# Reading a Minibinder Interface on a SnoaL-like Domain, One Substitution at a Time

## The target and its site

The target is a SnoaL-like domain-containing protein from Nitrososphaerota, the family's usual compact fold of helices packed against a curved sheet. The binder is a 78-residue helical minibinder.

Target sequence: MNQNIELVKKFYSLFGKQDRAFLELCDDNIEWTVMKNMPNGGTHTGKKAVFDGYFPKLFAKFAEFHVITDEFITADNRVIVFGTYKITSKSKKKFDAPFVHIYTIQDSKIAKFRQYSDTKEIQNAID

Starting design: SKEELKEKLFEAYDTALKDKEKLDYLFEDLMEKIKENKDLFSKESIDKLESAYEKREDNFEEVQEELAFLIWVLHFIN

Computed backbone of the complex, before any changes:
Amino acid sequence: MNQNIELVKKFYSLFGKQDRAFLELCDDNIEWTVMKNMPNGGTHTGKKAVFDGYFPKLFAKFAEFHVITDEFITADNRVIVFGTYKITSKSKKKFDAPFVHIYTIQDSKIAKFRQYSDTKEIQNAID
Amino acid sequence: SKEELKEKLFEAYDTALKDKEKLDYLFEDLMEKIKENKDLFSKESIDKLESAYEKREDNFEEVQEELAFLIWVLHFIN
């Protein structure tokens, strides 16, 4: 129905399948902001900084880190996504952390991402 | 184990742009471990890493990119 929601759903689908086609959905200068208390937290700019810099370092901290989306809301050129991170620590303990992801869409591409989450729970899963 | 392979991948990834000689030292052992576990990866992803490594003097960033991809793939395999 909403083209921006479908773009973001497609991004999650491709990302979860490790299909590099998700890069085509992103602006070359994408700004990816995660909370400061995330591993390697802050703002990462550009596809390389995000997908070759931030994510490999994030994944290296956990045995599993999965994004489970629940609800999608649109407002102007933004898509707001509510969900849960399903996290397994290296010692195999399970953690859930709620999140909100906010995508800004410009020219049919993801131009900005901002995350809010329970970073204490995420940090507790690093062992 | 999967965790040991993930650690070796990350070490090479973290080294790739920092210390070219250390990357060369790490890469032989890493490739052996990847091939011992080749069922975890597509042939295409392994071939891309090998190709990037052979051409590394032209683009060490591509080596890091292919290592990052394998870390990502391994992260999603349970």
């Amino acid at each position: 129905m909403n083209q921006n929601i479908e773009l973001v759903k497609k991004f999650y689908s491709l990302f979860g399948k490790q299909d590099r086609a998700f890069l085509e959905l992103c602006d070359d200068n994408i700004e990816w902001t995660v909370m400061k208390n995330m591993p390697n937290g802050g703002t990462h700019t550009g596809k390389k900084a995000v997908f070759d810099g931030y994510f490999p370092k994030l994944f290296a901290k956990f045995a599993e880190f999965h994004v489970i989306t629940d609800e999608f809301i649109t407002a102007d050129n933004r898509v707001i996504v509510f969900g849960t991170y399903k996290i397994t620590s290296k010692s195999k303990k399970k953690f859930d952390a709620p999140f909100v992801h906010i995508y800004t869409i410009q020219d049919s591409k993801i131009a900005k991402f901002r995350q809010y989450s329970d970073t204490k729970e995420i940090q507790n899963a690093i062992d | 184990s999967k965790e040991e392979l993930k650690e070796k991948l990350f070490e090479a990834y973290d080294t790739a742009l920092k210390d070219k000689e250390k990357l060369d030292y790490l890469f032989e052992d890493l490739m052996e471990k990847i091939k011992e576990n080749k069922d975890l990866f597509s042939k295409e992803s392994i071939d891309k890493l090998e190709s990037a490594y052979e051409k590394r003097e032209d683009n060490f960033e591509e080596v890091q990119e292919e290592l990052a991809f394998l870390i990502w793939v391994l992260h999603f395999i349970n």

The site combines a greasy surface with charged spots. Target F15, F22, F59 and A60 supply much of the hydrophobic area, target R20 and K48 are positive, and target D52 is negative. Exposed backbone near target D52, G53, F62 and F65 offers hydrogen-bonding positions.

The starting design met this surface mainly with its first and last helices. Binder F10 and Y13 came from helix 1. Binder E61, E65, E66, F69, W72, H75 and F76 came from helix 4, where E65 paired with target K48 and E66 with target R20.

Nothing here was measured in a laboratory: the structures and the effects on binding are all computational predictions. In each round, substitutions were made on the best design so far, called the baseline.

## Round 1: E61A/E66Q

Both positions lie on binder helix 4. E61 packed against target K48, while E66 formed a salt bridge with target R20. Alanine removed one acidic side chain, and glutamine replaced the other with a neutral one of similar size.

The pair came out behind in the prediction, so the starting design remained the baseline. Neither new side chain was placed with confidence. A likely reason is the loss of negative charge facing two positive target residues, though the round cannot say which change mattered more.

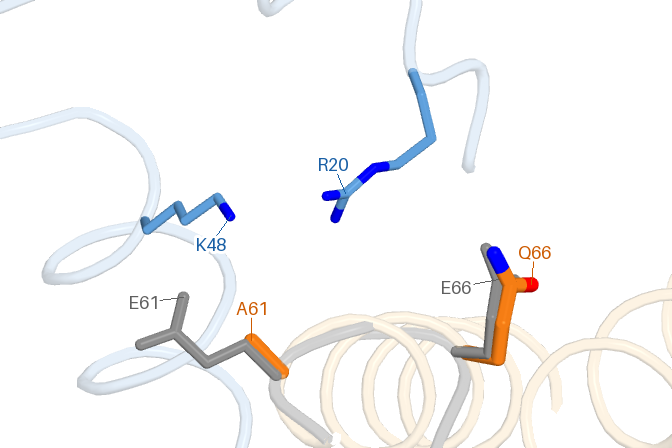
Close-up of E61A/E66Q with target R20 and K48, showing the old side chains in gray, the new ones in orange and the target's residues in blue. Here and below, any dashes link polar atoms that lie close in one sampled model; some don't hold up in repeat predictions, and the text doesn't count them.

## Round 2: F10L/F69W/F76Q

Three aromatic residues changed together. Binder F10, on helix 1, packed on target K57 and A60. On helix 4, F69 lay against target Q18 and R20, and F76 covered target F15, Q18 and F59.

The modelled interface deteriorated, and the baseline stayed put. No confident placement emerged for any of the three replacements. Polar glutamine is a poor match for the phenylalanines beneath position 76, which may have contributed, but the three effects cannot be separated.

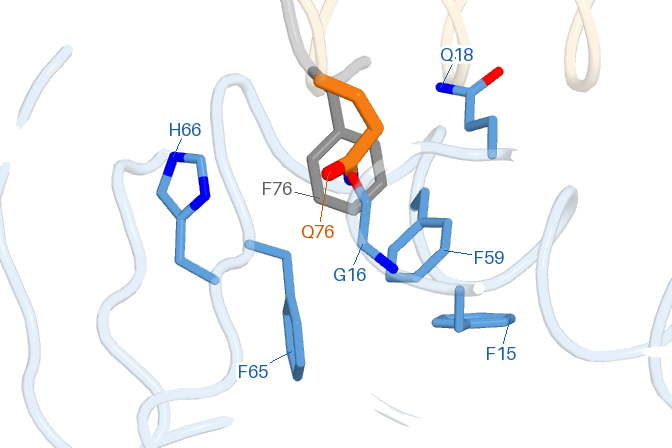
Close-up of F76Q with target F15, G16, Q18, F59, F65 and H66.

## Round 3: H75W

Binder H75, near the end of helix 4, packed on target F59, E64 and F65, and its side chain hydrogen-bonded to the backbone of F65. Tryptophan is larger and more hydrophobic, but can still form a hydrogen bond.

The modelled interaction got stronger, and H75W became part of the baseline. W75 packed on target F59 and A60 and hydrogen-bonded to the backbone of F59 and F62. Nearby, F76 gained contacts with target H66 and V67. The broad aromatic side chain probably suited this mix of greasy surface and exposed backbone.

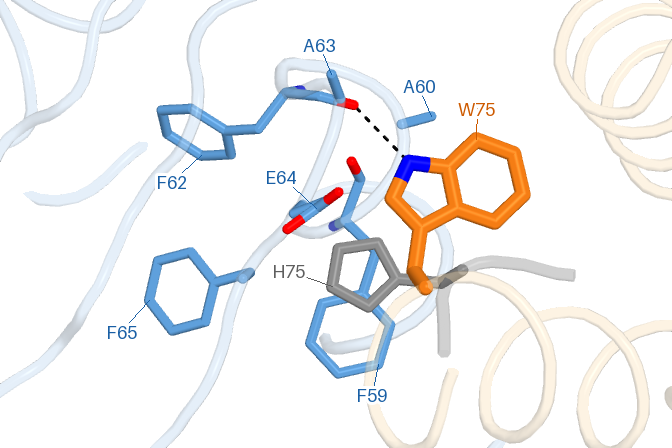
Close-up of H75W with target F59, A60, F62, A63, E64 and F65.

## Round 4: F41L

Binder F41 sits in a loop, where it made only slight contact with target Q18. Leucine kept the position hydrophobic but removed the aromatic ring.

This substitution was predicted to be harmful and was not carried forward. L41 had no lasting contact with the target, and binder Y13 lost its hydrogen bond to the backbone of target G53. With so little contact at position 41 to begin with, the effect may have been indirect.

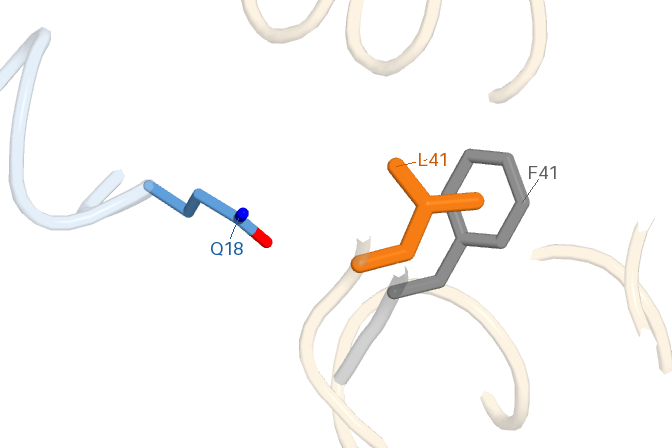
Close-up of F41L with target Q18.

## Round 5: K48R/F76M

Binder K48, on helix 3, sat near target R20, a pairing of like charges. Binder F76 packed on target F15, F59 and V67, and its backbone hydrogen-bonded to H66. Arginine preserved the positive charge, and methionine exchanged an aromatic side chain for a flexible, still hydrophobic one.

Together they came out ahead in the prediction and joined the baseline. R48 now packed on target R20 despite the like charge. M76 kept F59, V67 and the backbone bond, but lost F15. Methionine's hydrophobic character plausibly let it stay on the greasy surface; the gain cannot be assigned to either substitution.

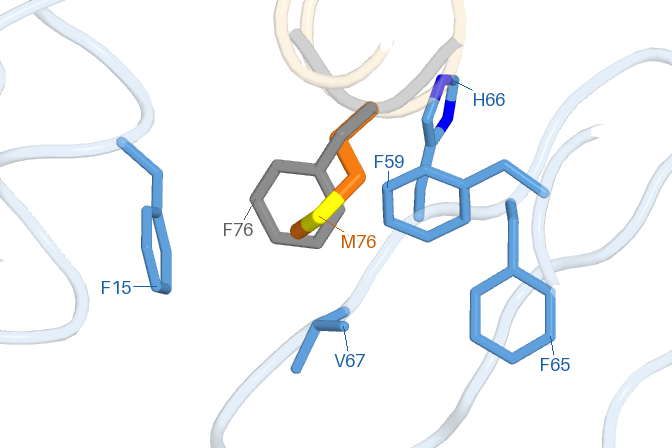
Close-up of F76M with target F15, F59, F65, H66 and V67.

## Round 6: F10Q

In this baseline, binder F10 packed on target A60. Glutamine put a polar side chain in its place.

The modelled interaction got weaker, leaving the baseline unchanged. Q10 still touched A60 and gained a hydrogen bond to the backbone of target P56. Elsewhere, Y13 lost its bond to the backbone of G53, W72 lost one to the backbone of F51, and W75 no longer packed on A60. The new polar contact apparently did not make up for these losses.

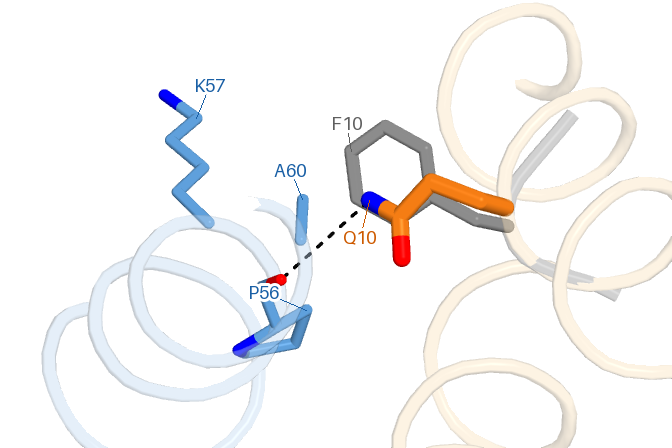
Close-up of F10Q with target P56, K57 and A60.

## Round 7: Y13W/L40Q

Binder Y13, on helix 1, hydrogen-bonded to the backbone of target D52 and G53 and packed on D52 and P56. Binder L40, at helix 2, contributed a hydrogen bond from its own backbone to target Q18. The round brought a bulkier aromatic to the first position and a polar side chain to the second.

The modelled interface deteriorated sharply, and both substitutions were dropped. W13 packed more widely, reaching target G53 and K57, but lost its hydrogen bond to G53. Q40 kept the backbone bond. Tryptophan's bulk or glutamine's polarity could be to blame; the contacts do not settle it.

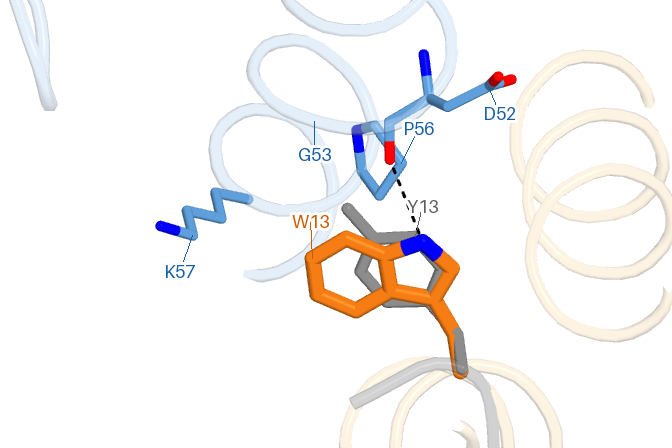
Close-up of Y13W with target D52, G53, P56 and K57.

## Round 8: W72I

Binder W72, in the middle of helix 4, packed on target F15, F51, F55 and F59, with a side-chain hydrogen bond to the backbone of F51. Isoleucine is smaller and purely hydrophobic.

The prediction moved ahead, and I72 entered the baseline. It packed on the same four phenylalanines without the hydrogen bond. Some neighboring contacts also disappeared, including Y13 with target D52. A compact hydrophobic side chain evidently suited this greasy patch, although the contact changes alone do not explain the gain.

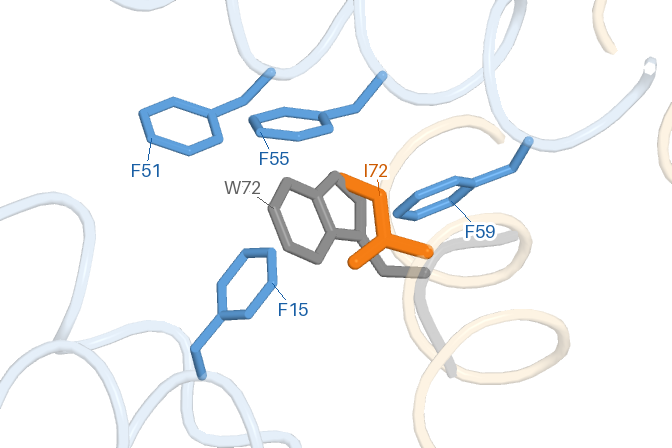
Close-up of W72I with target F15, F51, F55 and F59.

## Round 9: F10Q

The same substitution was tried again, now beside I72. Binder F10 still packed on target A60.

This time it was predicted to be harmless, making no clear difference, and F10 was kept. Q10 retained the A60 contact. Binder I71 gained target F59, while E61 lost K48; W75 exchanged its packing on A60 for a hydrogen bond to the backbone of A63. These gains and losses may have roughly balanced.

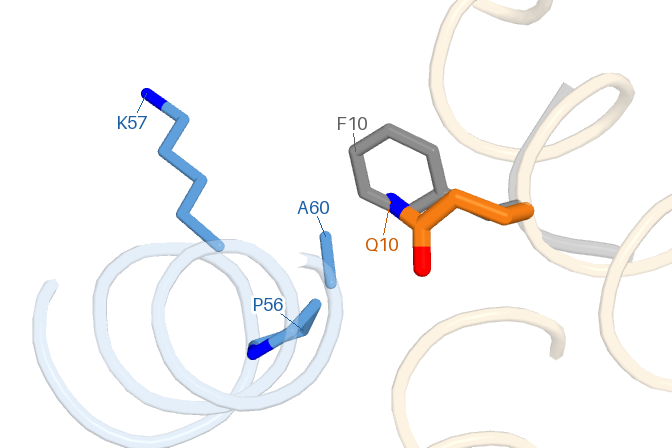
Close-up of F10Q in the I72 background with target P56, K57 and A60.

## Round 10: L40V/E61L

Binder L40 still supplied its backbone hydrogen bond to target Q18, and E61 both packed on and formed a salt bridge with target K48. Valine shortened the first side chain, while leucine removed the second one's charge.

The pair fell far behind in the prediction and was rejected. Neither replacement had a trustworthy placement. Losing the negative charge opposite target K48 is a plausible cause, but L40V may have contributed as much.

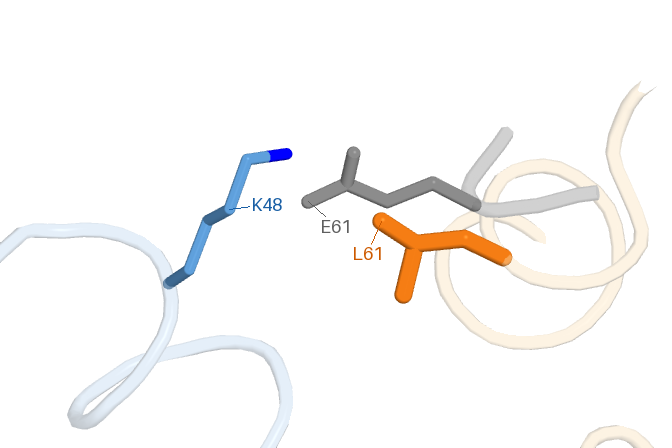
Close-up of E61L with target K48.

## Round 11: E66D

Binder E66 formed a salt bridge with target R20. Aspartate keeps the negative charge on a shorter side chain.

The result was level with the baseline, which kept E66. D66 preserved the salt bridge, and Y13 again packed on target D52. Retaining the charge probably explains why the shorter side chain was tolerated.

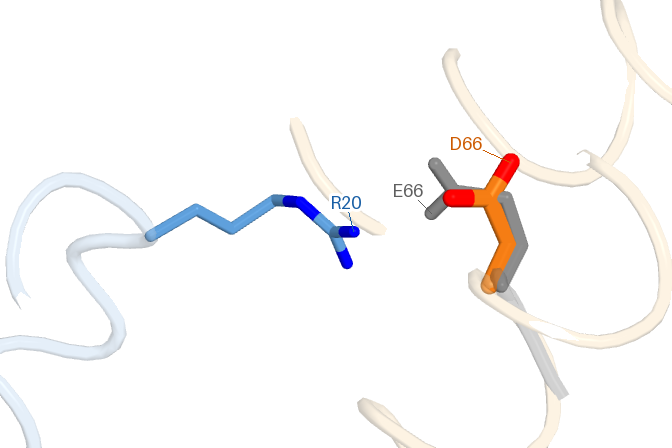
Close-up of E66D with target R20.

## Round 12: F10Q/Q64H

Binder F10 packed on target A60, while Q64, on helix 4, made only passing contact with target K48. Histidine introduced an aromatic ring at position 64.

The combination left the prediction essentially unchanged, so neither substitution was adopted. Q10 kept A60, and H64 packed on target D52. Binder I71 and I77 gained target F59 and F15, but E61 lost K48 and W75 lost A60. Again, the shifts may have offset one another.

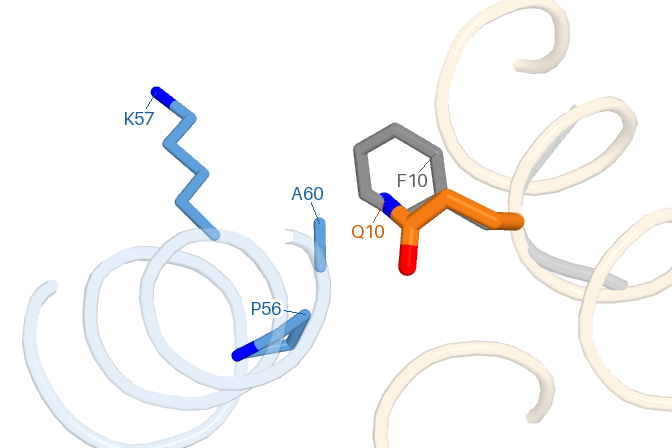
Close-up of F10Q, from the pair with Q64H, with target P56, K57 and A60.

## Round 13: E3K/F41L/Q64H

Binder E3, on helix 1, formed a salt bridge with target K92. F41 and Q64 made only minor contacts, with target Q18 and K48 respectively. E3K reversed a charge, while the other two substitutions had appeared in earlier rounds.

The modelled interface improved, and all three became part of the baseline. K3 had no stable target contact, but neighboring K2 formed a salt bridge with target E64. L41 and H64 touched target Q18 and D52 only lightly; S42 gained Q18 and F69 gained D19. The new K2 pairing may have helped offset the lost one, but no single substitution can claim the improvement.

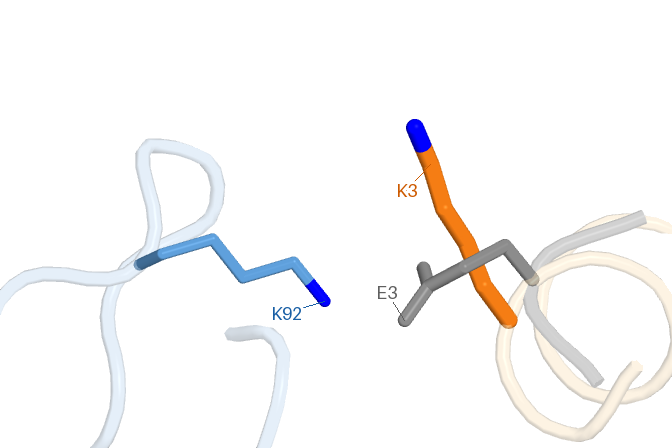
Close-up of E3K with target K92.

## Round 14: L41F/A68F

L41F restored the original loop residue, which leucine had replaced with only light contact to target Q18. Binder A68, on helix 4, packed on target D52; phenylalanine is much larger.

The modelled interaction became far weaker, and the baseline kept L41 and A68. Neither phenylalanine was positioned reliably. Crowding at position 68 is a reasonable suspicion, though L41F changed at the same time.

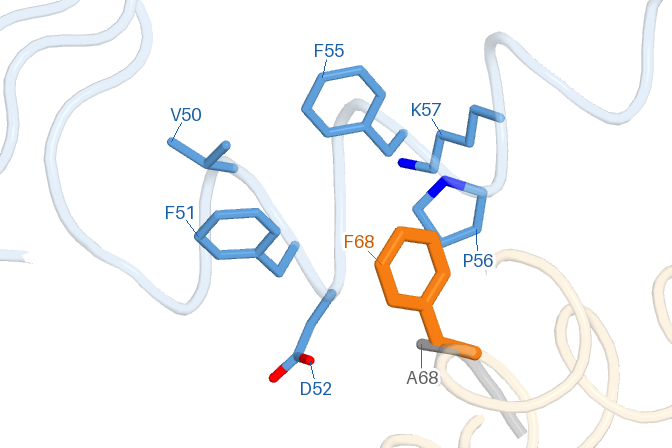
Close-up of A68F, laid onto the earlier design's pose, with target V50, F51, D52, F55, P56 and K57.

## Round 15: E28K

Binder E28, on helix 2, had no stable contact with the target. Lysine reversed its charge.

The prediction barely moved, and E28 stayed. K28 had no stable contact either, which fits a position away from the interface.

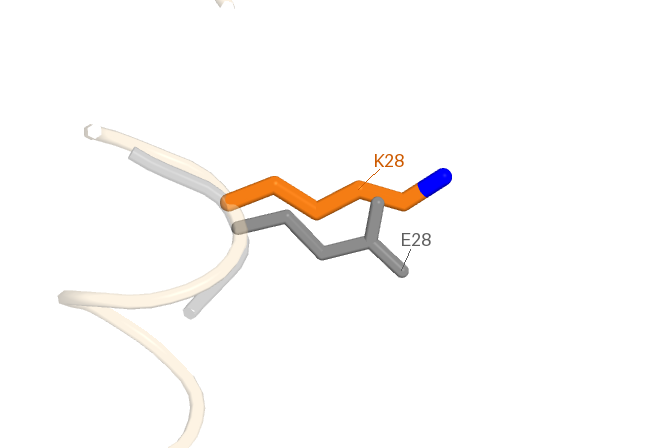
Close-up of E28K, with no target residue close enough to be drawn.

## Round 16: S45A/F60I

Binder S45, on helix 3, only brushed target Q18, and F60, on helix 4, had no stable target contact. Alanine removed a hydroxyl; isoleucine replaced an aromatic ring with a smaller hydrophobic side chain.

The pair was predicted to be helpful and was carried forward. A45 still grazed Q18, and I60 remained without a stable contact. The interface therefore does not explain the gain; an effect within the binder is possible but unproven.

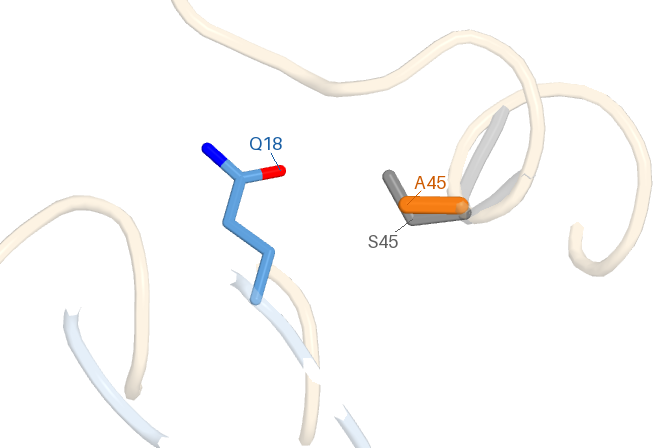
Close-up of S45A with target Q18.

## The final design

The round 16 design was the best overall, and came out far ahead of the starting design in the prediction. It carries E3K, F41L, S45A, K48R, F60I, Q64H, W72I, H75W and F76M.

Final design: SKKELKEKLFEAYDTALKDKEKLDYLFEDLMEKIKENKDLLSKEAIDRLESAYEKREDNIEEVHEELAFLIIVLWMIN

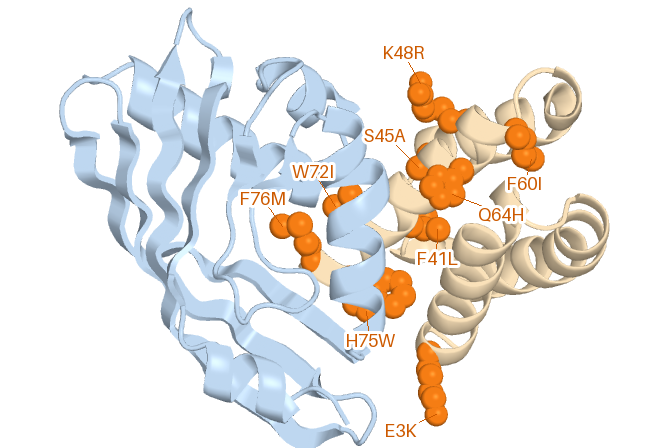
The whole final complex, with the target in pale blue, the binder in pale orange and the side chains that differ from the start as orange spheres.

## What this target wants from a binder

The predictions favor a hydrophobic center on binder helix 4. Position 72 did better with compact isoleucine than with tryptophan against target F15, F51, F55 and F59. Position 75 favored tryptophan, which combines hydrophobic surface with hydrogen bonding to exposed target backbone. Methionine at 76 is a sound choice, though its benefit was never separated from that of K48R.

Around that center, charge should complement the target. An acidic residue at 66 suits target R20: aspartate was tolerated, whereas neutral glutamine appeared only in a losing pair. E65 faces target K48 in the final model but was never varied. E61 is less certain: both neutral replacements lost in pairs, yet the winning round 13 design also lost its packing on K48.

On helix 1, Y13 is worth keeping for its contacts with target D52 and P56, although its only replacement was tested alongside L40Q. Position 10 depends on context: glutamine hurt beside W72 but was neutral in the later tests beside I72. Position 41 also needs caution, since leucine lost alone but later belonged to a winning trio.

The main things to avoid are removing acidic side chains opposite target R20 and K48, placing polar groups over the phenylalanine patch, and forcing bulk into position 68. The last two warnings rest on combined substitutions, so they are cautions rather than settled rules.